# Side-chain changes in a minibinder against Regulator of RpoS

The site on Regulator of RpoS posed a mixed chemical problem: exposed hydrophobic side chains on a helix, bordered by charged groups and polar loops. A binder had to cover the greasy surface while accommodating neighbours that are costly to strip of water.

Target sequence: MKKIDITCIIDDDPIFIFGTKRIMQSVNFCKEYMVFSNGKEAYDNLKKIILNDEKQPDVILLDLNMPIWDGWEFLDEFIKIPNEKKIHIYIITSSIDPADIERAKAYDFISNYIVKPITMDELKKMMF

Starting design, a helical minibinder of 64 residues: EPPPPPNPAERRFMREMERLSAQPNFEERMERAKERLSGGGQEGLDQVIFAAIDRYYALKRRAQ

All structures and binding effects reported here came from prediction, not measurement. Each mutant was built on, and compared with, the current lead, the best design up to that point.

## Met17 to Ile and Glu27 to Tyr

With Met17 changed to Ile and Glu27 to Tyr, predicted affinity worsened. Met17, on binder helix 1, had rested against target Ile15, while Glu27, on helix 2, had formed a salt bridge with target Lys21. The mutant could not be placed reliably on the target, and neither change could be singled out.

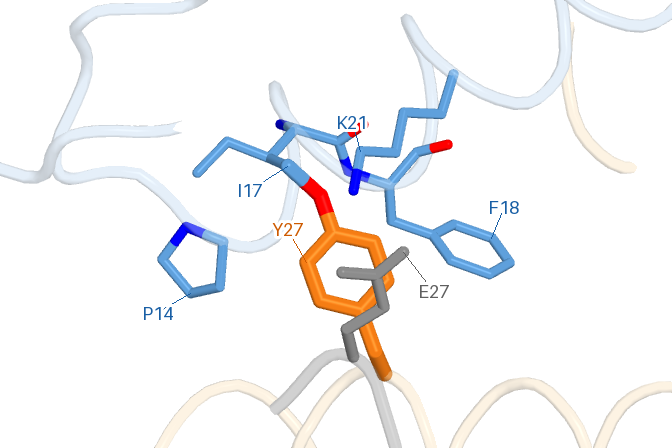
Glu27 to Tyr near target Phe18 and Lys21, with the old side chain gray, the new one orange and target residues blue. Only one of the repeated predictions is pictured each time, with dashes for its possible hydrogen bonds; only those that persist from model to model count as bonds in the text.

## Gln42 to Tyr and Phe50 to Met

The computed affinity of the Gln42 to Tyr, Phe50 to Met mutant came out behind the current lead. On binder helix 3, Gln42 had no lasting target contact, whereas Phe50 lay against target Arg22 and Ile23. Losing that ring was a plausible cause, but the paired changes and an uncertain binding mode left this open.

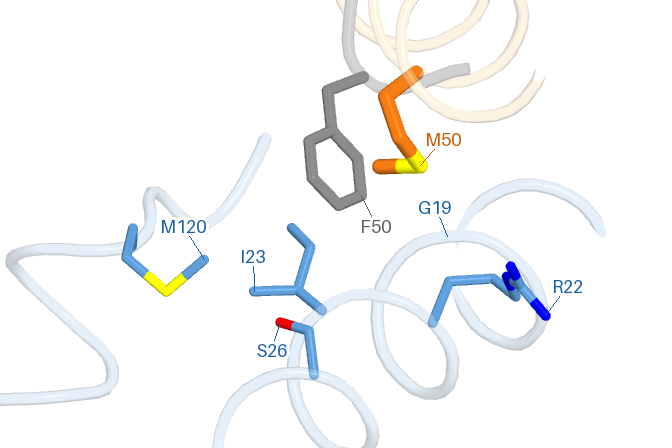
Phe50 to Met beside target Gly19, Arg22 and Ile23.

## Asp46 to Glu and Ile49 to Val

The Asp46 to Glu, Ile49 to Val mutant was expected to bind more weakly. On helix 3, Asp46 had paired with target Arg22, and Ile49 had touched target Phe18. No dependable complex emerged. Although both changes were conservative, either a longer acid or a shorter hydrophobe might have spoiled the fit.

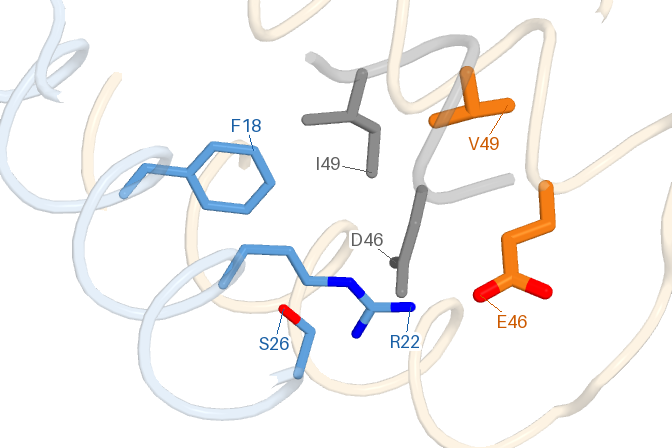
Asp46 to Glu and Ile49 to Val, overlaid on the earlier pose near target Phe18 and Arg22.

## Phe50 to Leu

The predicted effect of Phe50 to Leu was weaker binding. The mutant's placement was uncertain, as in the mutant carrying Met here. This single change suggested that a broad, flat ring covered target Ile23 and the Arg22 side chain better than an aliphatic group could.

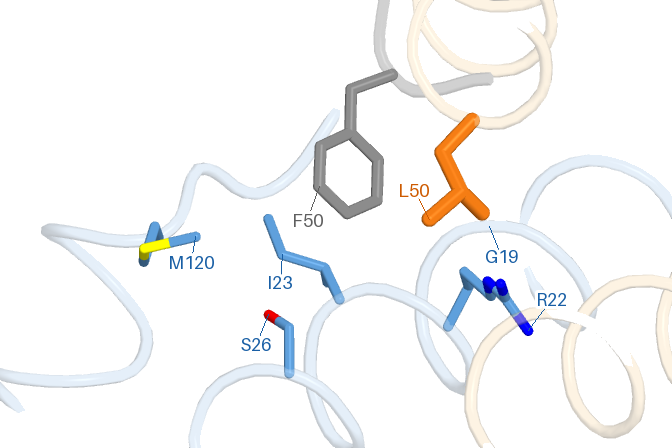
Phe50 to Leu, overlaid on the earlier pose near target Arg22 and Ile23.

## Met30 to Leu and Lys34 to Ser

All told, the Met30 to Leu, Lys34 to Ser mutant was predicted to bind about as well as the current lead. On helix 2, Leu30 kept methionine's contact with target Phe18, and Ser34 removed a positive charge near target Arg22. Binder Ile49 gained contact with that arginine, but the starting design remained the current lead.

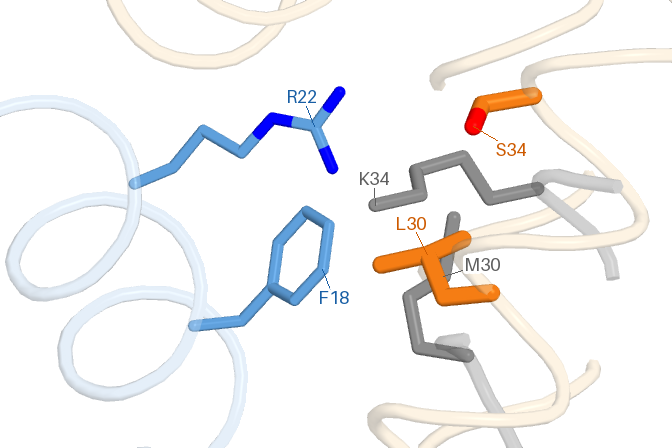
Met30 to Leu and Lys34 to Ser beside target Phe18 and Arg22.

## Lys34 to Ser

Introduced alone, Lys34 to Ser improved predicted binding. Serine only grazed target Phe18, so the gain probably came from relieving repulsion between the lysine and target Arg22. By inference, Leu30 had offset this benefit in the previous mutant. Ser34 was carried forward.

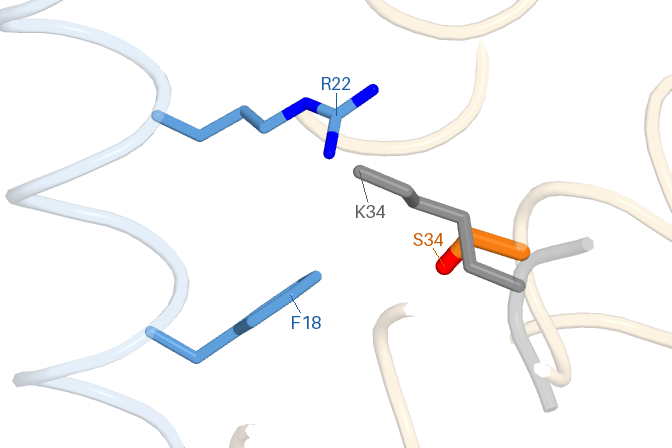
Lys34 to Ser beside target Phe18 and Arg22.

## Asp46 to Trp

Asp46 was changed to Trp, and modelled affinity fell. The change removed the carboxylate that paired with target Arg22 and left no trustworthy binding geometry. A bulky indole was presumably a poor partner for that charged group.

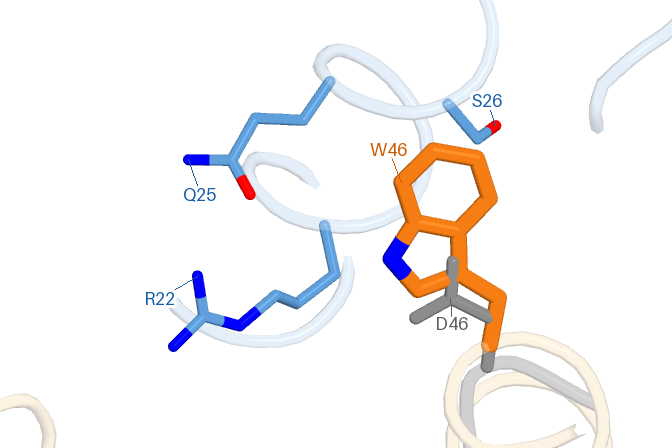
Asp46 to Trp near target Arg22, Gln25 and Ser26.

## Asp46 to Asn

Set against the current lead, Asp46 to Asn came out about even in predicted affinity. A hydrogen bond replaced the salt bridge to target Arg22, and binder Gln42 also hydrogen-bonded to that arginine. A short polar side chain thus seemed sufficient without a charge. The current lead kept Asp46.

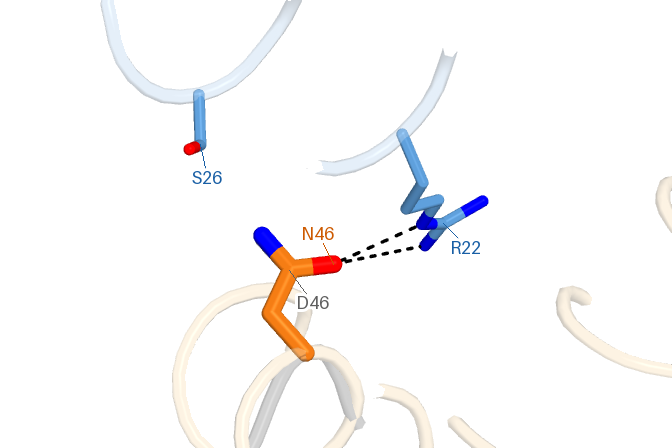
Asp46 to Asn near target Arg22 and Ser26.

## Ile49 to Lys

The Ile49 to Lys mutant was expected to bind far more weakly. Ile49 had nestled against target Phe18 and Arg22, and the mutant found no convincing position. Lysine probably brought an unwelcome charge into a hydrophobic contact beside an already positive residue.

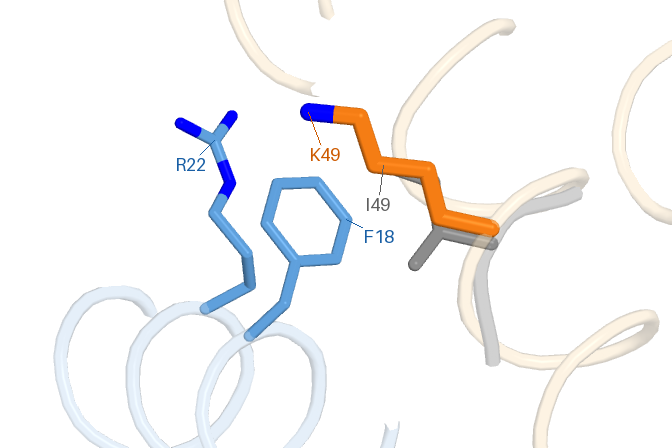
Ile49 to Lys beside target Phe18 and Arg22.

## Leu37 to Lys

The computed effect of Leu37 to Lys was much stronger binding. Neither side chain at this helix 2 position held a steady target contact, but the interface shifted elsewhere. Binder Ser21 reached target Pro14, and binder Ile53 moved from target Gly19 to Ile15. Binder Glu27 traded its salt bridge with target Lys21 for contact with target Phe18, which binder Phe13 no longer touched. These shifts did not clearly explain so large a gain. Lys37 joined Ser34 in the current lead.

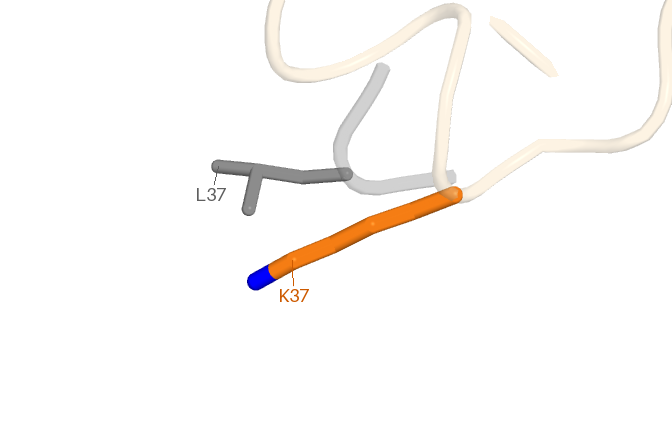
Leu37 to Lys, with the old binder overlaid on the new pose and no target residue near enough to draw.

## Phe26 to Trp and Glu27 to Ser

Overall, the Phe26 to Trp, Glu27 to Ser mutant was predicted to bind far more weakly. On helix 2, Trp26 still met target Pro14, Ile15 and Phe18, and Ser27 still met Phe18, but binder Ile53 lost contact with that ring. The larger indole may have disturbed nearby packing, though its effect was not isolated.

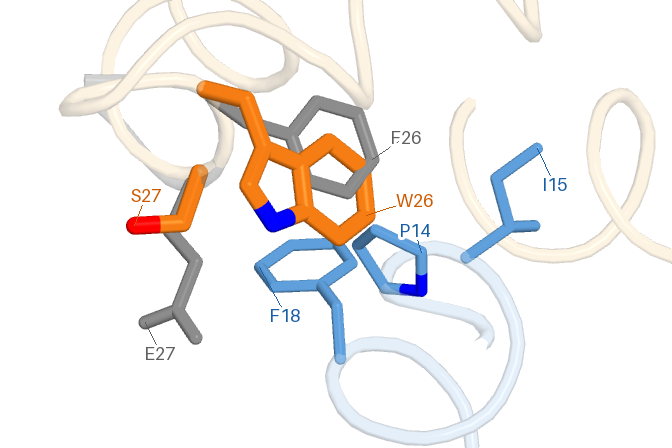
Phe26 to Trp and Glu27 to Ser against target Pro14, Ile15 and Phe18.

## Phe26 to Asn

In this binder, Phe26 to Asn severely impaired predicted binding. The phenyl ring had covered target Pro14, Ile15 and Phe18, and without it the complex was poorly defined. A small polar amide was probably ill suited to that nonpolar patch.

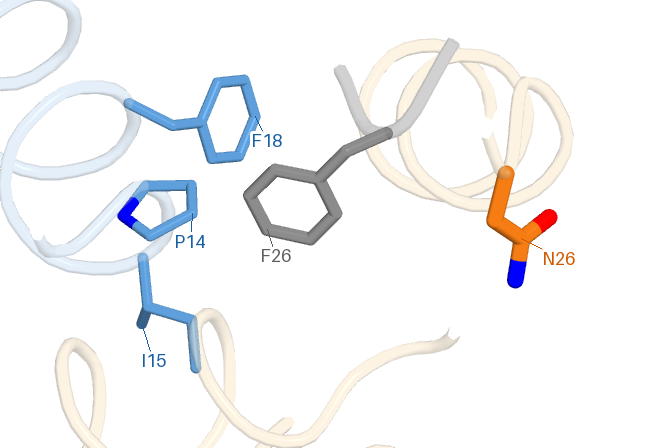
Phe26 to Asn, overlaid on the earlier pose near target Pro14, Ile15 and Phe18.

## Phe26 to Val

With Phe26 changed to Val, computed affinity dropped sharply. Valine made no persistent target contact, and binder Ile49 and Arg61 lost their packing against target Arg22 and Val115, respectively. Hydrophobicity alone appeared insufficient: the Trp, Asn and Val mutants together pointed to a need for phenylalanine's size and shape.

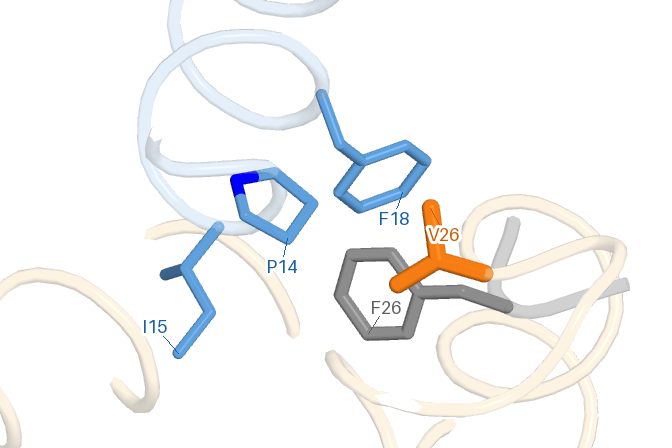
Phe26 to Val near target Pro14, Ile15 and Phe18.

## Tyr57 to Met

The predicted affinity of Tyr57 to Met came out far behind the current lead. From helix 3, Tyr57 had hydrogen-bonded to target Asp13 and the Phe16 backbone while lying among target Ile15, Phe16, Lys116 and Pro117. Methionine kept most of the packing but neither bond, and binder Gln64 lost its bond to the target Ser94 backbone. A new salt bridge from binder Lys60 to target Asp13 apparently could not compensate.

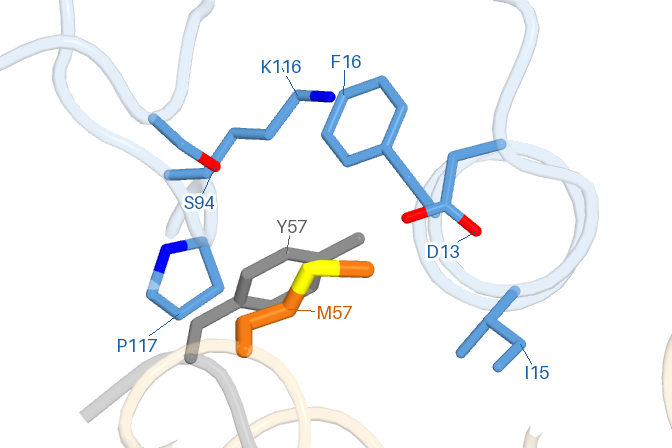
Tyr57 to Met among target Asp13, Ile15, Phe16, Lys116 and Pro117.

## Leu45 to Val and Asp54 to Glu

The Leu45 to Val, Asp54 to Glu mutant was expected to bind more tightly. Before and after, these helix 3 positions only brushed target Arg22 and Pro117, respectively. Binder Glu31 gained packing against target Arg22 as binder Ile49 lost it. The contacts offered no clear cause, and neither change could take sole credit. Both entered the current lead.

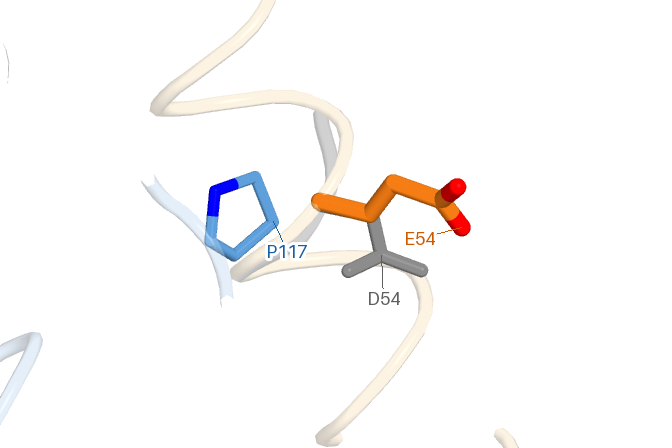
Asp54 to Glu near target Pro117.

## Glu18 to Asp and Phe26 to Trp

The modelled effect of Glu18 to Asp with Phe26 to Trp was much weaker binding. On helix 1, either acid only skimmed target Ile15. Trp26 added contact with target Pro14, and binder Ile49 regained target Arg22, yet binder Ile53 again lost target Phe18. The recurrence cast suspicion on tryptophan's bulk, although Trp26 had a companion change both times.

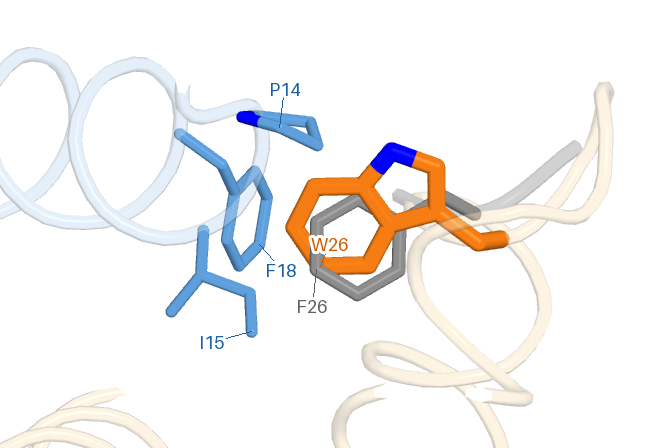
Phe26 to Trp against target Pro14, Ile15 and Phe18.

## Lys60 to Asn

The Lys60 to Asn mutant was predicted to bind far less strongly. Lys60, late in helix 3, had leaned on target Ser94, a loop residue that asparagine was probably too short to reach. Binder Ser21, Glu31 and Ile53 also lost packing against target Pro14, Arg22 and Ile15, respectively, although binder Phe26 picked up Pro14.

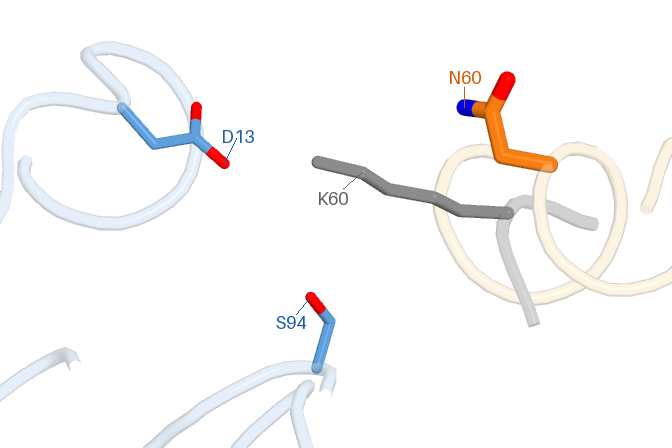
Lys60 to Asn near target Asp13 and Ser94.

## Glu31 to Gln and Tyr57 to His

Introduced together, Glu31 to Gln and Tyr57 to His greatly impaired computed binding. On helix 2, Gln31 made a hydrogen bond to target Arg22 in place of a salt bridge. His57 retained tyrosine's packing and its bond to target Asp13, but missed the target Phe16 backbone. Binder Lys60 also left target Ser94. Either change could have been responsible, though the missing backbone bond echoed the Met57 mutant.

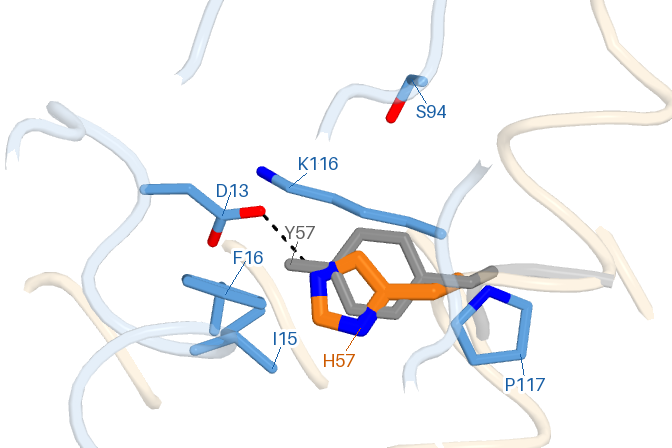
Tyr57 to His among target Asp13, Ile15, Phe16, Lys116 and Pro117.

## Gly44 to Ala

Gly44 was changed to Ala, and predicted affinity was roughly maintained. Neither residue at this helix 3 position engaged the target steadily. Binder Glu31 lost its packing against target Arg22 at no evident cost. The change was not kept.

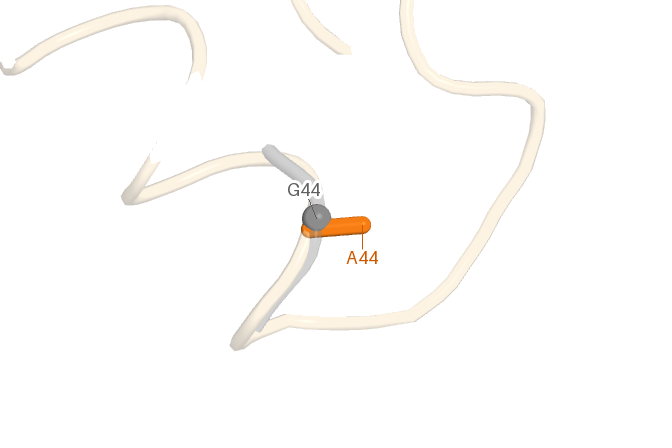
Gly44 to Ala, with no target residue near enough to draw.

## Lys34 to Ser, Leu37 to Lys, Leu45 to Val and Asp54 to Glu combined

The best design overall carried these four changes. Its modelled interface was well defined, and it was predicted to bind far better than the starting design.

Final sequence: EPPPPPNPAERRFMREMERLSAQPNFEERMERASERKSGGGQEGVDQVIFAAIERYYALKRRAQ

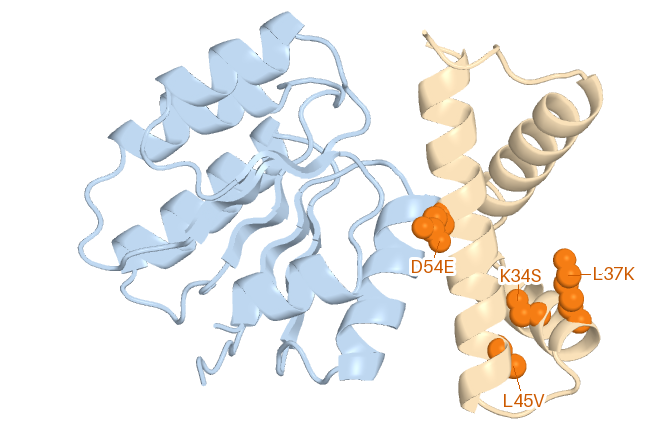
The whole final complex, with the target pale blue, the binder pale orange and side chains that differ from the start as orange spheres.

## What the predictions favored

The predictions favored a hydrophobic cover over target Ile15 and Phe18, supplied by binder Met17, Phe26, Met30, Ile49, Ile53 and Tyr56, with Phe50 extending it to target Arg22 and Ile23. Phenylalanine was preferred at binder positions 26 and 50, and isoleucine at 49. Toward the target loops, they favored Tyr57, which combined ring packing with hydrogen bonds to target Asp13 and the Phe16 backbone, and a long side chain at 60 to reach target Ser94.

Around target Arg22, the favored partners were acidic or polar: binder Glu31, Asp or Asn at 46, and a small neutral residue at 34. The predicted gains all came from positions at or beyond the interface rim, with the central side chains left intact. The changes to avoid were positive charge beside target Arg22, bulk at binder position 46, a shortened side chain at 60, and replacement of the rings at 26, 50 and 57.